The target is the purine-binding chemotaxis protein CheW from Brockia lithotrophica.

Target sequence: MELLRTEGKEGRERESKFVFFRLGSEMYGVDVRYVRSIERLGAVTRVPHSPPYVRGVMNLRGSVIPLVDLRLRLGLPAGETSERTRVLIVNLGDKEIGYIVDEANDVRDLTEASVEPTPEVAKTERARYLAGVARIGEELVLLLDLTRILNEEETQELEEMR

Starting minibinder: MDREEFREQLLRRGIEDSAIDDAYEEIAGEPGGEEKLERVLEILEELSDEEMEEYREYYEENRDEDPREAARRLLERLDEEYRRRRQ

Backbone model:
Amino acid sequence: MELLRTEGKEGRERESKFVFFRLGSEMYGVDVRYVRSIERLGAVTRVPHSPPYVRGVMNLRGSVIPLVDLRLRLGLPAGETSERTRVLIVNLGDKEIGYIVDEANDVRDLTEASVEPTPEVAKTERARYLAGVARIGEELVLLLDLTRILNEEETQELEEMR
Amino acid sequence: MDREEFREQLLRRGIEDSAIDDAYEEIAGEPGGEEKLERVLEILEELSDEEMEEYREYYEENRDEDPREAARRLLERLDEEYRRRRQ
Repeated sequence: MELLRTEGKEGRERESKFVFFRLGSEMYGVDVRYVRSIERLGAVTRVPHSPPYVRGVMNLRGSVIPLVDLRLRLGLPAGETSERTRVLIVNLGDKEIGYIVDEANDVRDLTEASVEPTPEVAKTERARYLAGVARIGEELVLLLDLTRILNEEETQELEEMR
Repeated sequence: MDREEFREQLLRRGIEDSAIDDAYEEIAGEPGGEEKLERVLEILEELSDEEMEEYREYYEENRDEDPREAARRLLERLDEEYRRRRQ
């Protein structure tokens, strides 16, 4: 998605693949290049004194992966986990983070023409994390910029939980 | 064989997870396994999104009961498709 964040001219003709997922009734997408895998939610171990949006850690093939409740991070109401719950394993640099989502069941190409810039909605917390908006049929998909979800300090705190 | 390229192709098709990684390692360790995985990579690049849908549906329907077995069967079905197209 960095290509969608370049200055106007560059990247306008490109197609990018997005992982589509749901948080409640809303559809979101993230650039597939950041996503290592899409996993089922495993057993979660709570971490004392963690931020409210941190669910805990999960063991994945022997690796300890910190889990971020994406609903809570985006200021959405908490939800219940279900059999459809998924964890997006995301690489940001040399760090792995798991983002808990309600469903994740589709990866599709988006052309640059289908992506609109995020409306300049000043001061909304969720808009800060958006790279843009795309229309798929009659549905709107909110494209998240994974590099904006956590700042460097927050990311370092998660890395220390591993 | 480029393991990262293989994983990226499966992720682009919406089916990469840790069970797929385990199945890959199991197959790669068998006689002729690396060649099989190269054929799987090639067919993943050839299949249209529409053709790939049946494989994604198969995996999603079967991964709950035995994820590692379902992942292995998925890779073997892709290898079978490669070989079928070359007949």

None of these binders has been made or tested, so every structure and binding effect here is a prediction.

## Candidate 1: E16Y and R63Y

Benchmarked against the starting design, the E16Y/R63Y variant ranks higher for predicted binding. In the binder's loop, Y16 does what E16 did, packing on target S37 and making a backbone-to-backbone hydrogen bond with target I38. On the binder's fourth helix, R63 sat near the like charge of target R40, whereas Y63 packs against it. Trading repulsion for packing plausibly helps, although neither mutation is tested alone. This candidate becomes the template, the best design so far and the base for further mutations.

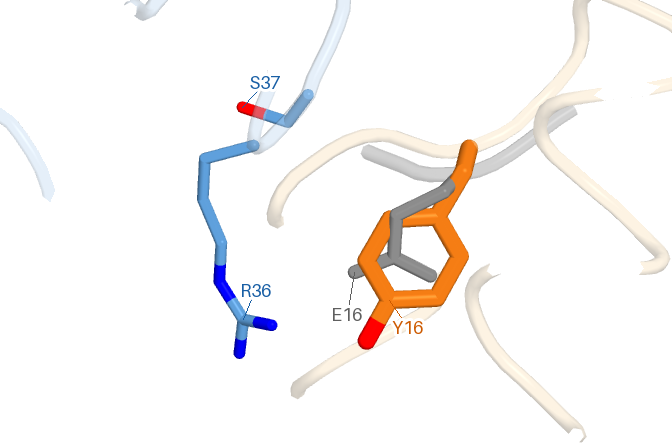
E16Y beside target R36 and S37, with the old side chain gray, the new one orange and target residues blue. Here and below, any dashes link polar atoms that lie close in one sampled model; the description keeps to bonds found in a majority of the models.

## Candidate 2: R7E and S18Q

The model says R7E with S18Q greatly weakens the interface, leaving no reliable pose. In the template, R7 on the binder's first helix hydrogen-bonds to the backbone of target V35 and R36, while S18 on its second helix hydrogen-bonds to target E39 and packs on target R61. Glutamate cannot donate arginine's hydrogen bonds, and glutamine may be too long to replace serine. Either could be responsible, and neither is kept.

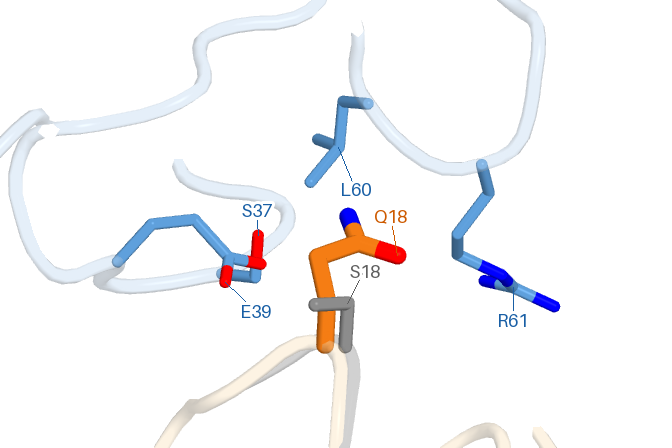
S18Q laid onto the earlier design's pose, with target S37, E39, L60 and R61.

## Candidate 3: Y16S and D17I

Introduced into the binder, Y16S and D17I give a predicted affinity that is severely compromised. The model cannot place this candidate with confidence, so only the old contacts offer clues. Serine removes the ring that lay on target S37, and isoleucine puts a branched, hydrophobic group where binder D17 only grazed target S37, I38 and E39. Both might unsettle the loop that pairs with this target strand. The template stays.

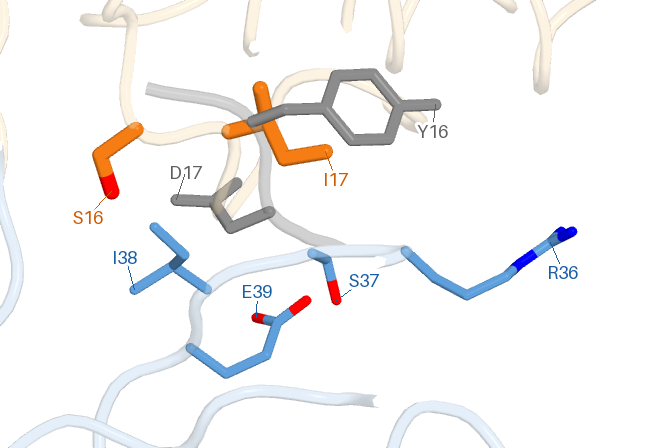
D17I and Y16S with target R36, S37, I38 and E39.

## Candidate 4: D17E and E60D

Together, D17E and E60D are predicted to render the binder far less sticky toward the target, with no dependable pose. Both preserve charge and alter only length. Shortening E60 on the binder's fourth helix could break its salt bridge with target R86, while the faint contacts of binder D17 explain little. Even conservative swaps can be costly, and these are discarded.

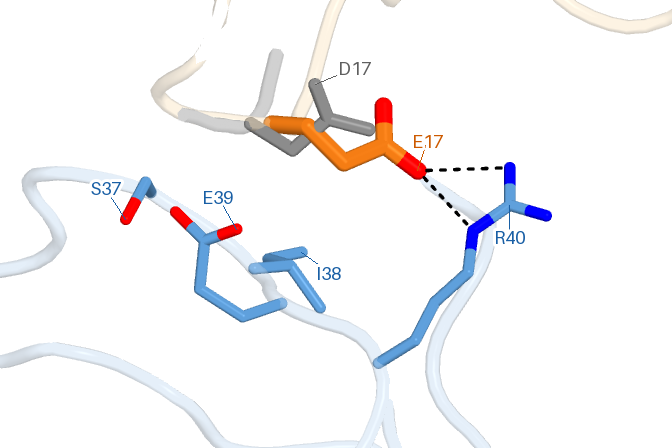
D17E with target S37, I38, E39 and R40.

## Candidate 5: R7Y and Y16S

The R7Y/Y16S variant is expected to associate much less readily than the template. No trustworthy pose emerges. The mutations remove the arginine that bonded to the backbone of target V35 and R36 and the ring that covered target S37, so one short stretch of the target may lose its partners on both sides. The template is unchanged.

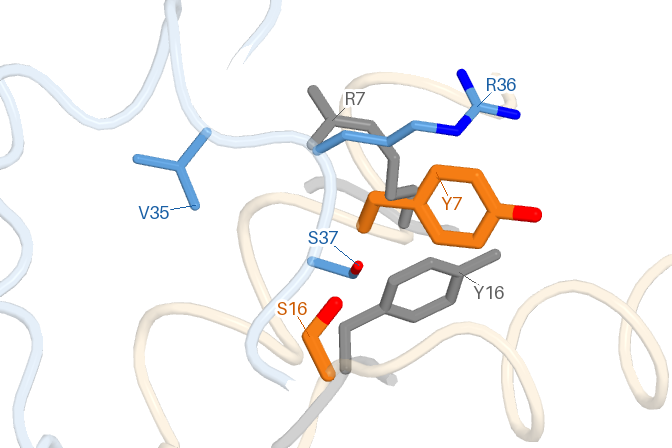
Y16S and R7Y with target V35, R36 and S37.

## Candidate 6: D21Q

Per the model, binding after D21Q moves upward relative to the template. On the binder's second helix, D21 packed on target R61 and formed a salt bridge with it; Q21 offers a hydrogen bond instead. Elsewhere, binder L11 gains packing on target S37, while binder R7 loses its bond to the target R36 backbone and binder R12 stops packing on target K17.

This lone mutation shows that a salt bridge is not automatically the better contact. With binder D22 and E25 also placed to pair with that arginine, a neutral amide may relieve crowding of negative charge. Q21 joins the template.

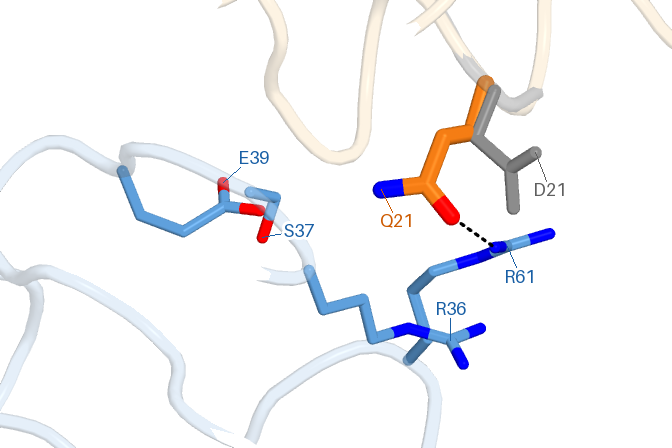
D21Q with target R36, S37, E39 and R61.

## Candidate 7: R12I and E25Q

Measured against the template in the model, the R12I/E25Q variant ranks higher for binding. On the binder's first helix, R12 packed on target V107 and made a salt bridge with target D109, but sat close to the positive target K17. I12 simply packs on K17, whose long hydrocarbon stem suits a nonpolar partner. Binder Q25 gives up E25's salt bridge with target R61 and makes no lasting contact. Relief of repulsion may outweigh the lost bridges, though the credit cannot be divided. Both mutations are carried forward.

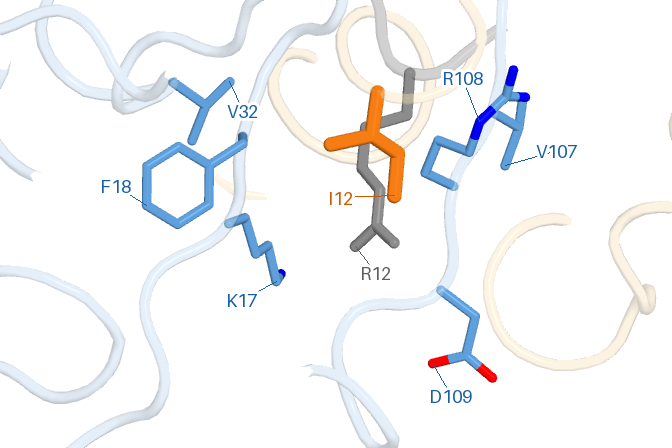
R12I with target K17, F18, V32, V107, R108 and D109.

## Candidate 8: I12R and R13H

According to the model, I12R with R13H sharply weakens the interface. Binder R12 packs on target K17 as isoleucine did, but brings back the like charge. Next door, R13 brushed target V107, and H13 only brushes target N105. Binder Q25 gains a hydrogen bond to target R61, but packing is lost between binder E8 and target V32 and between binder R56 and target N105. The restored repulsion is a reasonable suspect, and the template stands.

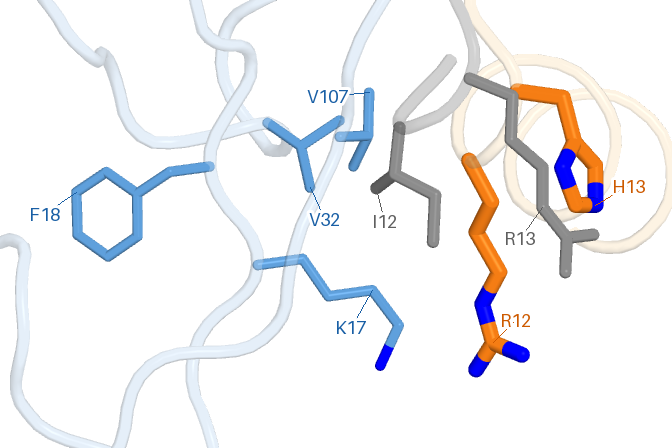
I12R and R13H with target K17, F18, V32 and V107.

## Candidate 9: Q9L and Y16N

Placed in the binder, Q9L and Y16N give a much poorer computed affinity. On the first helix, Q9 hardly reached target K17, and L9 has no steady partner. Binder N16 keeps tyrosine's contacts with target S37 and I38 and adds a hydrogen bond to the target R36 backbone. Other contacts come and go, with binder L11 leaving target S37 and binder R56 leaving target N105. These shifts do not clearly explain so large a drop. Neither mutation is retained.

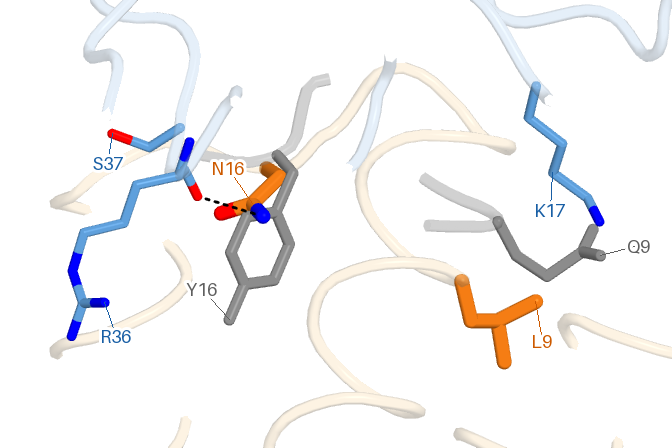
Y16N and Q9L with target K17, R36 and S37.

## Candidate 10: Q9E and I12R

Q9E and I12R make the modelled binder less sticky toward the target. Binder E9 loses glutamine's faint touch on target K17. Binder R12 trades isoleucine's packing on K17 for a salt bridge with target D109, and binder E8 loses its own bridge to K17. Both returns to arginine at position 12 have fared worse, which suggests that isoleucine suits this spot, though each came with another mutation. The template keeps Q9 and I12.

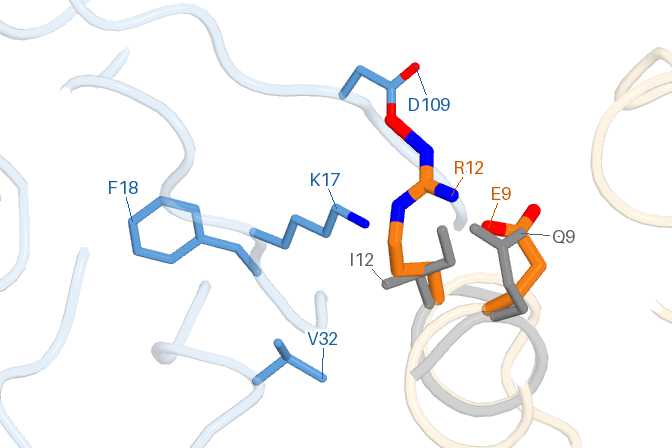
I12R and Q9E with target K17, F18, V32 and D109.

## Candidate 11: Y16N and Q25E

With Y16N and Q25E, the binder is predicted to associate far less readily than the template, and its pose is uncertain. Asparagine removes the ring from target S37, while glutamate restores a negative charge where binder Q25 had no steady contact. Every candidate that replaces Y16 has dropped steeply, hinting that the ring matters, although its removal is never isolated. This pair is also set aside.

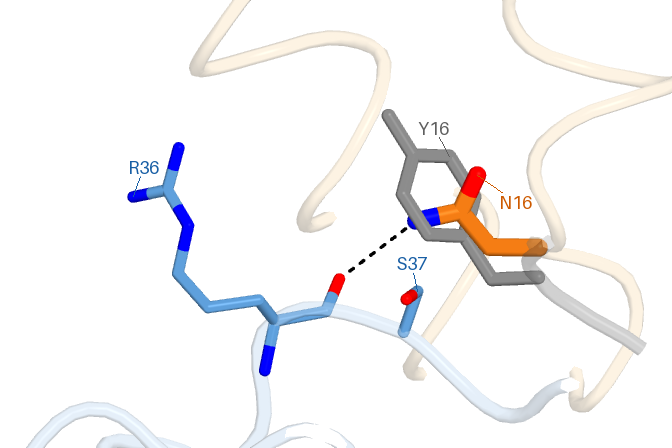
Y16N with target R36 and S37.

## Candidate 12: R7E and R56Q

In the model, binding after R7E and R56Q moves steeply downward. Binder R7 hydrogen-bonded to the target V35 backbone, and R56, on the fourth helix, packed on target N105; neither replacement holds a contact. The pose shifts. Binder Y16 gains packing on target R36, but binder E8 leaves target V32 and binder L11 leaves target V35 and S37. R7 may anchor the first helix, which would fit the poor results of all its replacements, each made alongside another mutation. Both arginines stay.

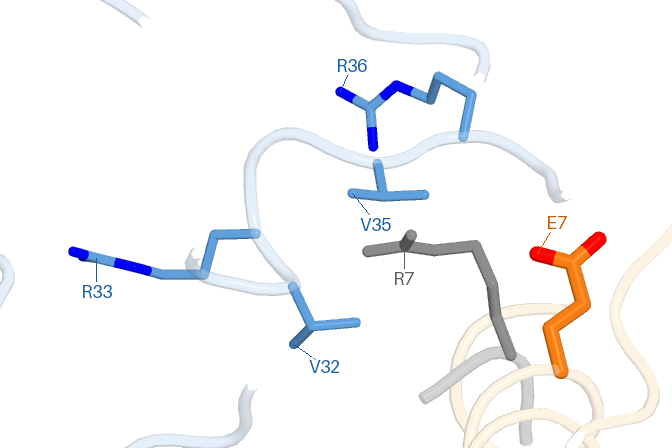
R7E with target V32, R33, V35 and R36.

## Candidate 13: G14V and D64Y

Compared with the template, the G14V/D64Y variant ranks far lower for predicted binding. In the binder's loop, G14 lightly touched target I38, A104 and N105, whereas V14 packs on target A104 and D106. Binder Y64 packs on target R40, where D64 had no stable contact. However, binder E8 loses target K17 and V32, and binder R56 loses target N105. Valine may wedge the surfaces apart or strain a turn that needs glycine's flexibility. Despite their new packing, both mutations are dropped.

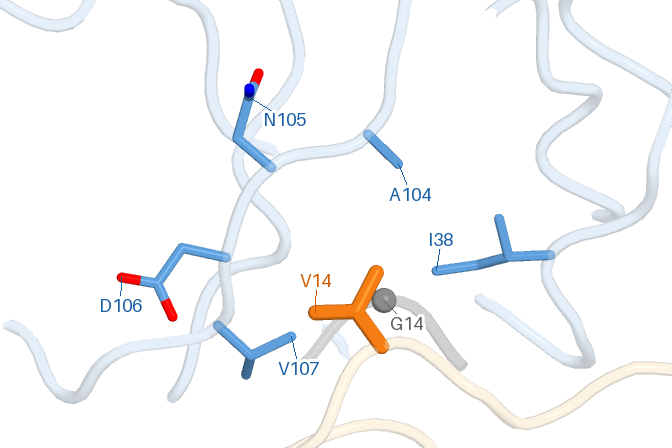
G14V with target I38, A104, N105, D106 and V107.

## Candidate 14: R13H and Y24F

The model says R13H with Y24F strengthens the interface. Binder H13 packs on target V107, which R13 only skimmed. Position 24, on the binder's second helix, has no steady target contact before or after, so any effect there is probably indirect. Binder E60 loses a salt bridge with target R40. A compact ring could suit the valine, but H13 missed that packing beside R12 in candidate 8, so any benefit seems to depend on its neighbors. This becomes the template.

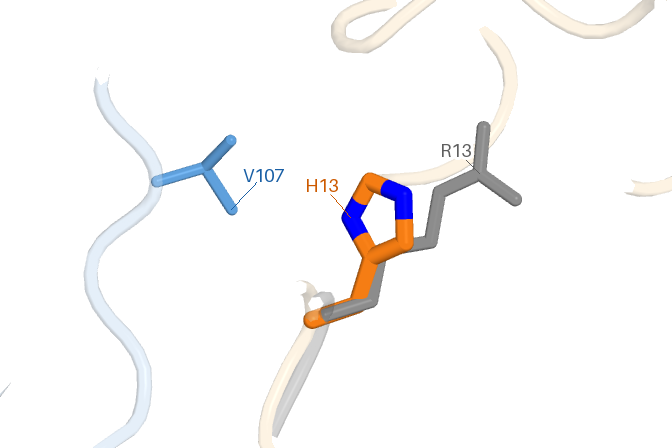
R13H with target V107.

## Candidate 15: S18R

On its own, S18R gives a predicted affinity that is badly compromised. Binder R18 retains the backbone hydrogen bond to target E39 and the packing on target R61, but loses serine's side-chain hydrogen bond to E39. No salt bridge replaces it, despite the opposite charges. The site appears to need a small hydrogen-bond donor, consistent with the glutamine result in candidate 2. S18 stays.

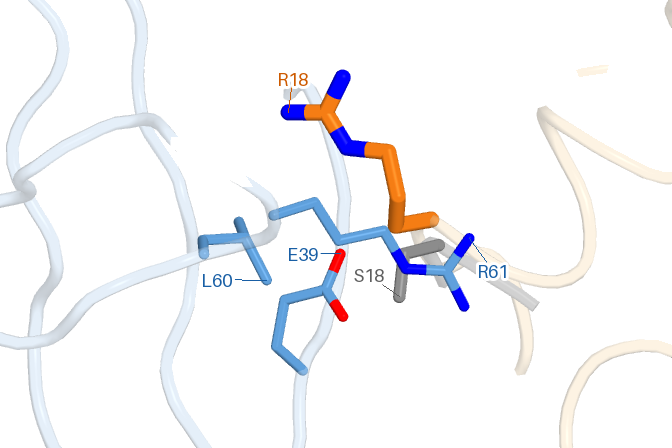
S18R with target E39, L60 and R61.

## The final design and the target's preferences

Candidate 14 is the best overall, carrying R12I, R13H, E16Y, D21Q, Y24F, E25Q and R63Y. It ranks far above the start for predicted binding, with a confidently modelled interface.

Final sequence: MDREEFREQLLIHGIYDSAIQDAFQEIAGEPGGEEKLERVLEILEELSDEEMEEYREYYEENYDEDPREAARRLLERLDEEYRRRRQ

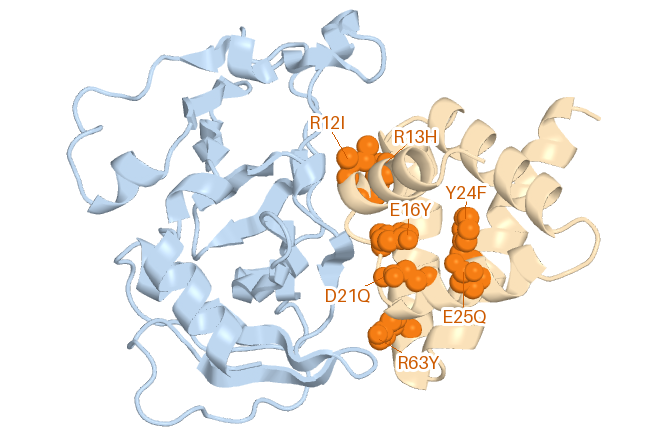
The final complex, with the target pale blue, the binder pale orange and side chains that differ from the start as orange spheres.

The predictions favor a binder that grips the target from V35 to E39. Binder R7 donates a hydrogen bond to the V35 backbone, hydrophobic L11 covers V32, V35, S37 and I38, aromatic Y16 lies on S37 while its backbone pairs with I38, and small, polar S18 bonds to E39.

Around that core, they favor acidic binder E5 and E8 and nonpolar I12 at target K17, with E8 also bridging to target R14. Target R61 suits neutral binder Q21 beside acidic D22. Binder H13 packs on target V107, R56 on target N105, and Y63 on target R40.

The predictions argue against a long side chain at binder position 18 and against crowding acids around target R61. More tentatively, since these mutations came in pairs, they disfavor arginine facing target K17 or R40, bulk at binder position 14, and replacing binder R7, Y16 or D17.